# A nanobody against a FecR domain-containing protein

Our target is a FecR protein domain-containing protein from Bacillales: MAKLSKSGAFHFTTSGTKALFVVPKGVDGTIAISNNSNKAFVLLLNGAITISVKPYTIARIGTLSGGFSTRVAIRTRGAVNGAFIFQQT

Our starting nanobody, numbered sequentially along the chain: QVQLQESGGGVVGPGGSLRLACAFSGRISSIHYVAWFRQTPGEERDFVAAIRASDGSTSYGDFVEGRFTITRDNAKNTVNLQMNFLKPEDTADYYCAALVRRSPGEYSFYWGQGTQVTVSS

Co-folded model of the target and the binder:
Amino acid sequence: MAKLSKSGAFHFTTSGTKALFVVPKGVDGTIAISNNSNKAFVLLLNGAITISVKPYTIARIGTLSGGFSTRVAIRTRGAVNGAFIFQQT
Amino acid sequence: QVQLQESGGGVVGPGGSLRLACAFSGRISSIHYVAWFRQTPGEERDFVAAIRASDGSTSYGDFVEGRFTITRDNAKNTVNLQMNFLKPEDTADYYCAALVRRSPGEYSFYWGQGTQVTVSS
Repeated sequence: MAKLSKSGAFHFTTSGTKALFVVPKGVDGTIAISNNSNKAFVLLLNGAITISVKPYTIARIGTLSGGFSTRVAIRTRGAVNGAFIFQQT
Repeated sequence: QVQLQESGGGVVGPGGSLRLACAFSGRISSIHYVAWFRQTPGEERDFVAAIRASDGSTSYGDFVEGRFTITRDNAKNTVNLQMNFLKPEDTADYYCAALVRRSPGEYSFYWGQGTQVTVSS
């Protein structure tokens, strides 16, 4: 049984909500989102739950319970860049 | 660890009311957000309501149209969803979720098991 793993880099130049990835229903795992830019952005889970990610920091969801799917996005004001990792546990 | 348990679901007629509760146990002092979502079979979940622990600010999904109210009861360690003027399209499994802050920049996200709401015509 293969465990899901996703990663990627992002570089956004415009403001708005930018989708990153979706964790499927029933999948437990961990998420890390790094902000490699000098501007904060907001990590947004399922359109409603927000975490501010300060410049040059990492937000980690070290436990993600897999009851429902989780849509992971960021909301930006201008140019930001960084990376994400999801690993099924 | 945080455990969540929903209760209060049931069957009501159109226009009726129900009050859902989400009870927390474990390390509850670190909760950052509590939210309610709902799901009908075969569809993605819809955001219903959220309350931020730090300041009690609330937000609601557009379909709520002022009919539901989310509140927190710190004495009982619950978050409640008062649902009024229920419609058949509100029929769904309702789930609570919690975002728990472990330390600066580190979180855990937990779902409850769900409670069924049925609004029968």

Every structure and every effect on binding you will see comes from computation, not from experiment.

## CDR1 and CDR3 around the target's Ile49

We begin with p.Tyr33Glu+p.Phe109Leu on the nanobody. Tyr33, in CDR1, rests on the target's Ile49 and hydrogen-bonds to Thr50. Phe109, in CDR3, lies against the target's Ile49 and Leu64 and pairs backbones with Thr63. Introducing the pair is predicted to raise binding, so this becomes the working design. Glu33 keeps the Ile49 contact and bonds to the target's Thr50 backbone. Leu109 gives up Ile49 but adds a backbone bond to the target's Ser65. A smaller hydrophobe may let CDR3 settle closer, though either substitution could be responsible.

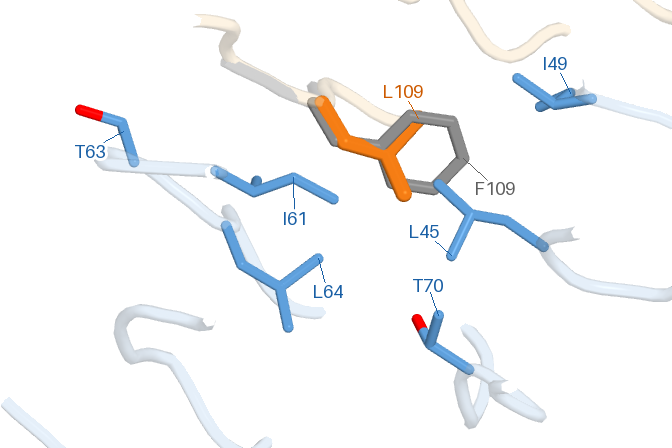
Here is p.Phe109Leu near the target's Ile49, Thr63 and Leu64, with the old side chain gray, the new one orange and target residues blue. Here and below, any dashes link polar atoms that lie close in one sampled model; the text goes by what most predictions agree on, which may be fewer bonds.

Next comes p.Gly105Leu+p.Leu109Gln, both in CDR3. Gly105 pairs backbones with the target's Arg60, while Leu109 holds its Thr63, Leu64 and Ser65. Engineered into the working design, these substitutions loosen predicted binding, and we drop them. Leu105 retains its backbone bond, but Gln109 loses its own and only grazes the target's Leu45 and Leu64. A polar amide probably sits poorly among those leucines.

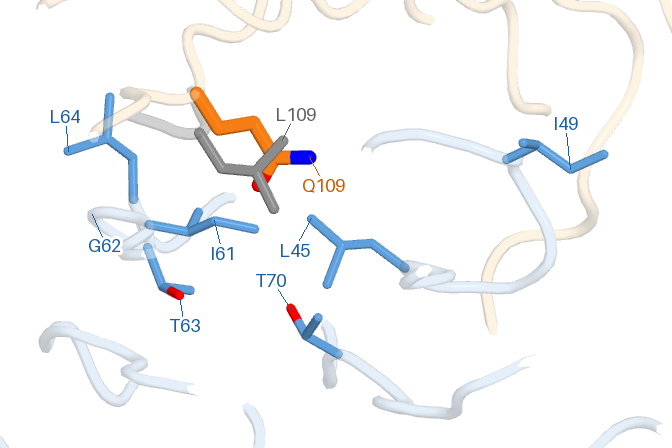
This is p.Leu109Gln with the target's Leu45, Thr63 and Leu64.

Now take p.Val34Met+p.Leu99Phe. Val34, in CDR1, makes no lasting target contact, and Leu99, in CDR3, lies on the target's Ile49 and Ile51. Set against the working design, this candidate is superior in modelled binding, and we carry both substitutions forward. Met34 also stays clear of the target, whereas Phe99 extends the contact to its Leu45 and Ile61. The ring plausibly covers this hydrophobic patch more fully. Meanwhile, Glu33 loses its hydrogen bond, but in the framework Asp46 gains a salt bridge to the target's Arg71, and Tyr95 a hydrogen bond to its Lys25.

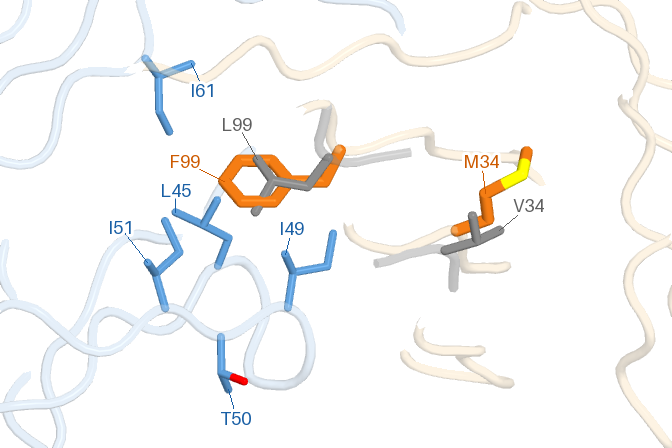
We see p.Val34Met+p.Leu99Phe with the target's Leu45, Ile49, Ile51 and Ile61.

## CDR3 along the target's Arg60 to Ser65

Consider p.Tyr107Val+p.Ser108Gln. In CDR3, Tyr107 leans on the target's Ile51 and pairs backbones with Arg60 and Gly62, and Ser108 touches its Thr63. Were the binder to take on both, the expected result would be a large loss of binding, so we leave them. No reliable complex emerges, which leaves no new contacts to inspect. Valine may be too short to reach the target's Ile51, or glutamine may crowd its Thr63.

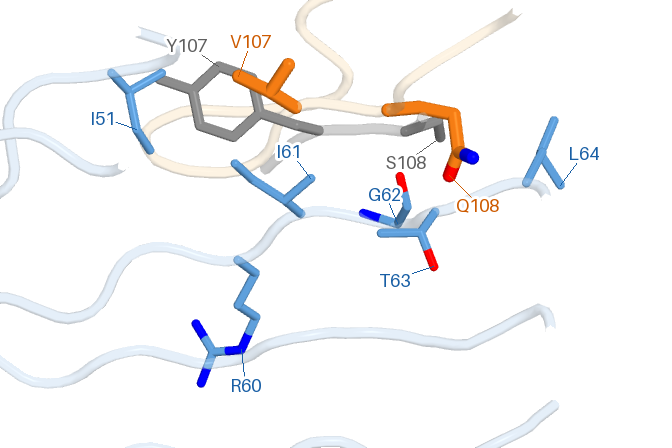
This view shows p.Tyr107Val+p.Ser108Gln near the target's Ile51, Arg60 and Thr63.

With p.Phe99Tyr+p.Tyr107Gly, we change both rings that meet the target's Ile51, including the one that reaches its Leu45. Introducing these is predicted to lower binding sharply, and the working design stays. Tyr99 loses the target's Leu45, and Gly107 keeps the backbone bonds but loses Ile51. The framework's links to the target's Arg71 and Lys25 also go. Backbone pairing, it seems, is not enough without hydrophobic cover.

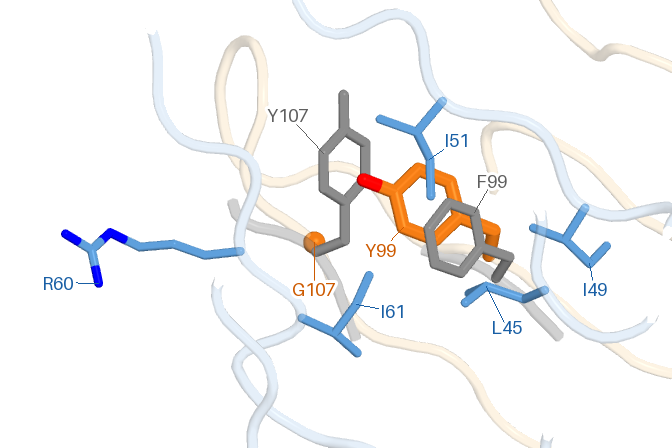
Here is p.Phe99Tyr+p.Tyr107Gly beside the target's Leu45, Ile51 and Arg60.

Our next candidate is p.Gly105Leu+p.Leu109His. Gly105 bonds to the target's Arg60 backbone, and Leu109 sits on its Leu64, bonded to the backbone on either side. Engineered into the working design, the pair greatly loosens computed binding and is set aside. The binder finds no convincing placement. We saw Leu105 keep its backbone bond earlier, so suspicion falls more on the polar histidine ring, though that was a different background.

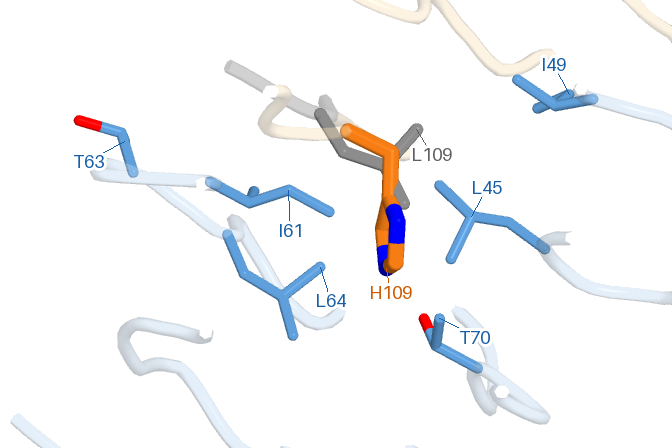
The p.Leu109His variant is laid onto the earlier design's pose, near the target's Leu45, Thr63 and Leu64.

What about p.Gly105Tyr+p.Ser108Leu? These replace small residues that meet the target's Arg60 and Thr63, respectively. Compared with the working design, the variant is far inferior in predicted binding, and we discard it. Its docking is too uncertain to read. Perhaps CDR3 runs too close to the target to accept this much bulk, or needs the backbone freedom of glycine.

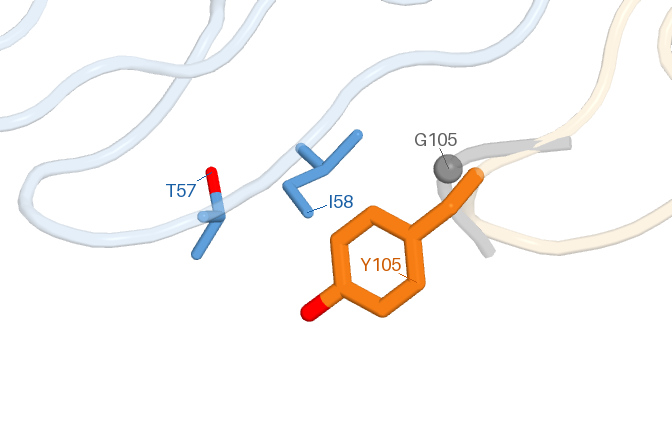
This is p.Gly105Tyr beside the target's Thr57 and Ile58.

## The target's Leu45, Ile49, Ile51 and Leu64

Let's turn to p.Glu33Arg+p.Phe99Glu. Glu33 touches the target's Ile49, and Phe99 spans its Leu45, Ile49, Ile51 and Ile61. Were the binder to adopt these, we would expect a severe loss of binding, so neither is kept. There is no trustworthy arrangement to examine. Burying a carboxylate among hydrophobic side chains is a likely cost, although the charge reversal at binder position 33 may contribute.

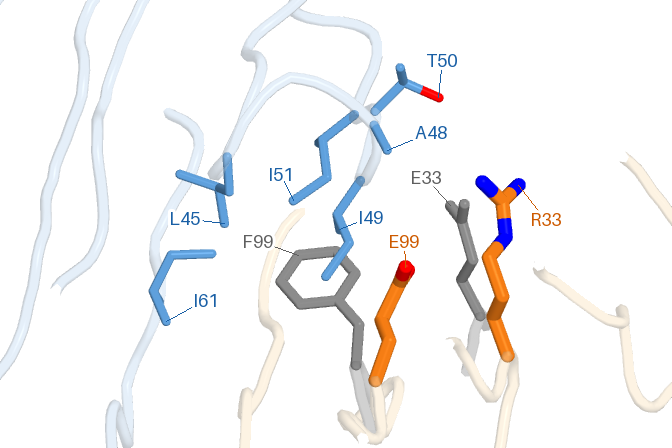
We see p.Glu33Arg+p.Phe99Glu with the target's Leu45, Ile49, Thr50 and Ile51.

In p.Tyr107Arg+p.Leu109Gly, we replace the side chains covering the target's Ile51 and Leu64. Introducing both is predicted to lower binding steeply, and we keep the working design. The model settles on no dependable complex. Arginine would bring positive charge near the target's Arg60, and glycine would leave its Leu64 uncovered. Either might unseat CDR3.

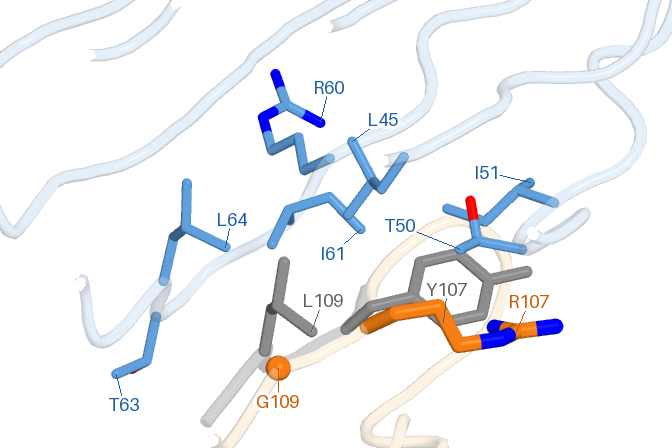
Here is p.Tyr107Arg+p.Leu109Gly near the target's Ile51, Arg60 and Leu64.

Now we try p.Phe99Trp+p.Leu109Gln, where Phe99 covers the target's hydrophobic patch and Leu109 rests on its Leu64. Built into the working design, these substitutions loosen modelled binding greatly and go no further. Trp99 retains the target's Leu45 and Ile49 but loses Ile51 and Ile61, while Gln109 keeps only the backbone bond to its Thr63. The framework again lets go of the target's Arg71 and Lys25. The larger ring touches less, suggesting that shape matters more than size.

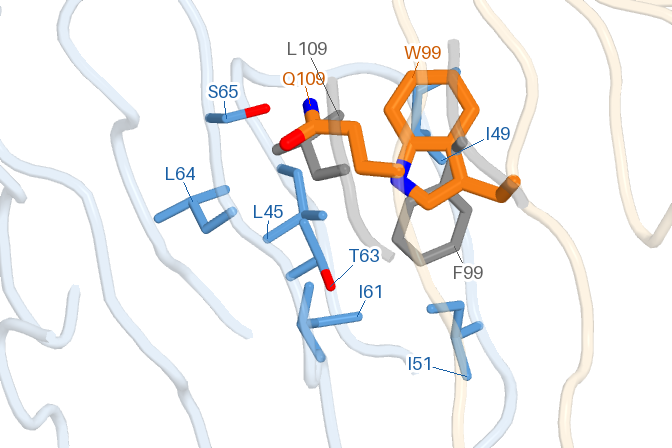
This view shows p.Phe99Trp+p.Leu109Gln with the target's Leu45, Ile49, Ile51 and Leu64.

Then we have p.Tyr107Glu+p.Leu109Tyr, again at the residues lying on the target's Ile51 and Leu64. Set against the working design, its computed binding is far inferior, and we pass it over. No credible pose is found. Glutamate is a poor partner for isoleucine, and tyrosine may be too large and polar for the leucine's place, but both are inferences.

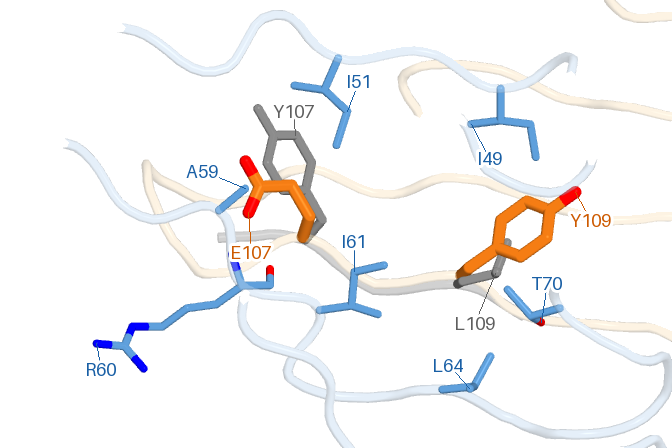
The p.Tyr107Glu+p.Leu109Tyr variant is laid onto the earlier design's pose, beside the target's Ile51, Arg60 and Leu64.

## CDR1 at the rim

We move to p.Ile28Ser+p.His32Leu, both in CDR1. Ile28 has no persistent contact with the target, and His32 just brushes its Thr50. Were the binder to take these on, the predicted result would be an improvement in binding, so this is our new working design. Ser28 stays off the target, and Leu32 only skims its Ile51. Elsewhere, the binder's Phe37 leaves the target's Ala48, and Trp111 adjusts its bond to the target's Ser65. These contacts do not explain the gain.

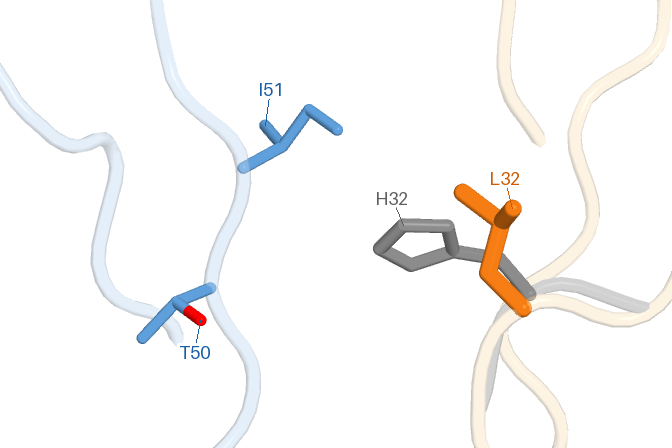
Here is p.His32Leu next to the target's Thr50 and Ile51.

## CDR3 from the target's Ile51 to Thr63

Back in CDR3, we have p.Phe99Tyr+p.Gly105Trp. Phe99 now lies on the target's Leu45, Ile49 and Ile51, and Gly105 still bonds to its Arg60. Introducing the pair is expected to lower binding drastically, so we decline it. The complex cannot be placed with confidence. The added hydroxyl may suit the hydrophobic patch poorly, and tryptophan may not fit where glycine did.

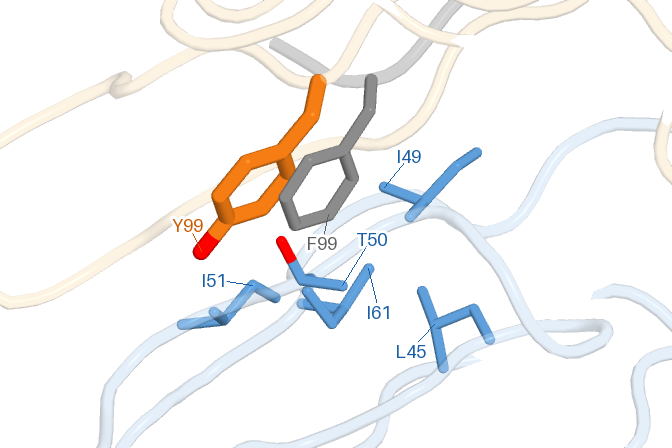
This is p.Phe99Tyr with the target's Leu45, Ile49 and Ile51.

Take p.Phe99Ile+p.Ser108Ala, which changes that same ring and the serine touching the target's Thr63. Engineered into the working design, it loosens predicted binding considerably and is not retained. Ala108 preserves its contact. Ile99 holds the target's Ile49 and Ile51 but misses Leu45, as the original leucine did. In the framework, Gln39 and Asp46 lose their bonds to the target's Lys25 and Arg71. Shorter reach is a plausible cause, though losing the serine hydroxyl could matter too.

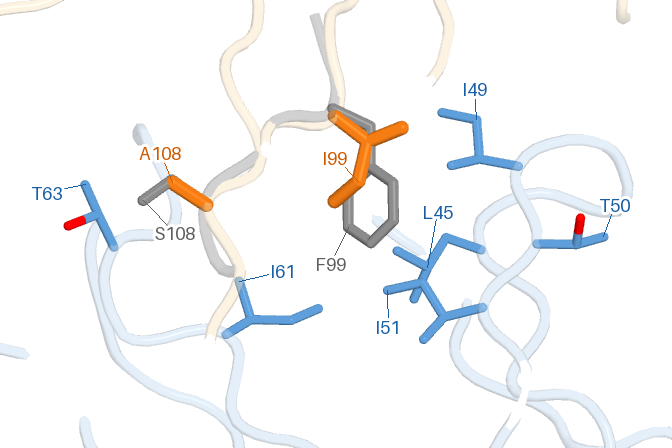
We see p.Phe99Ile+p.Ser108Ala near the target's Leu45, Ile49, Ile51 and Thr63.

Next is p.Glu106Asp+p.Tyr107Phe. Glu106 forms a salt bridge with the target's Arg60, and Tyr107 rests on its Ile51. Beside the working design, this variant is inferior in modelled binding, so we stay put. Phe107 keeps the packing and backbone bonds and adds the target's Ile61. Asp106 loses the salt bridge and bonds instead to the target's Gly62 backbone, while Phe99 slips off its Leu45. Aspartate is probably too short for the arginine, though we cannot separate the substitutions.

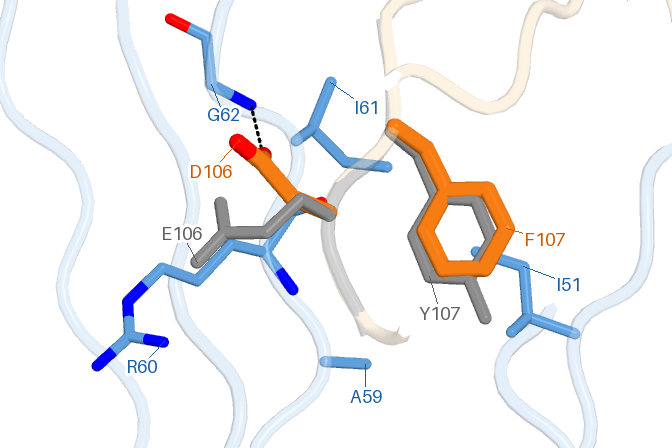
This view shows p.Glu106Asp+p.Tyr107Phe with the target's Ile51, Arg60, Ile61 and Gly62.

Now consider p.Ser108Val+p.Tyr110Trp, at CDR3 residues that both lie against the target's Thr63. Were the binder to accept these, the computed result would be a large loss of binding, and we leave them out. Both lose that contact: Val108 hardly reaches the target's Gly62 and Leu64, and Trp110 moves onto its Leu64. The framework's bonds from Gln39 and Asp46 disappear too. Added bulk may shift the whole binder.

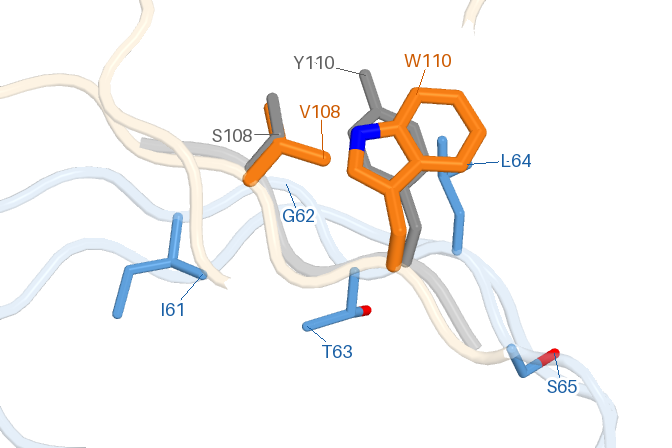
Here is p.Ser108Val+p.Tyr110Trp beside the target's Gly62, Thr63 and Leu64.

## What the target asks of a binder

Our best design carries p.Ile28Ser+p.His32Leu+p.Tyr33Glu+p.Val34Met+p.Leu99Phe+p.Phe109Leu. It has a confidently modelled interface and is predicted to bind far better than the start: QVQLQESGGGVVGPGGSLRLACAFSGRSSSILEMAWFRQTPGEERDFVAAIRASDGSTSYGDFVEGRFTITRDNAKNTVNLQMNFLKPEDTADYYCAAFVRRSPGEYSLYWGQGTQVTVSS

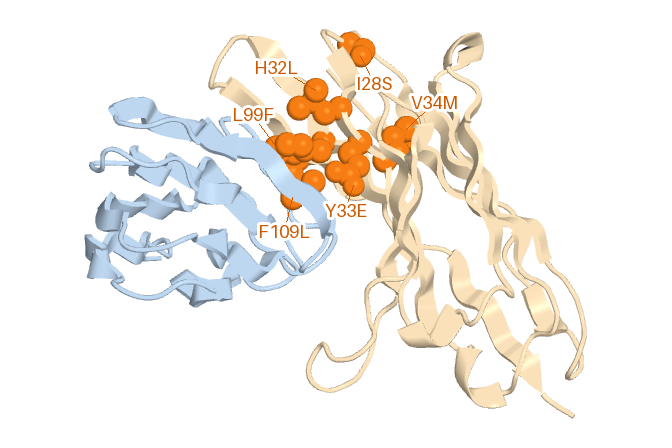
This is the whole final complex, with the target pale blue, the binder pale orange and side chains that differ from the start as orange spheres.

So what do the predictions favor? Remember that substitutions came in pairs, so each position's preference is inferred. They favor a CDR3 whose backbone pairs with the target's Arg60 to Ser65, with well-fitted hydrophobic side chains alongside. That means phenylalanine at binder position 99 for the target's Leu45, Ile49 and Ile51, an aromatic ring at 107 for its Ile51, and leucine at 109 for its Leu64.

They also favor keeping the binder's Gly105 and Ser108 small, its Glu106 long enough to reach the target's Arg60, and its Tyr110 against the target's Thr63. In the framework, which was never substituted, Phe37, Tyr95 and Trp111 gather around the target's Phe68, Gln39 and Tyr95 bond to its Lys25, and Glu43 and Asp46 pair with its Arg71.

The predictions argue against charged or polar replacements at binder positions 99, 107 and 109, against stripping away the side chains at 107 and 109, and against added bulk at 105 and 108.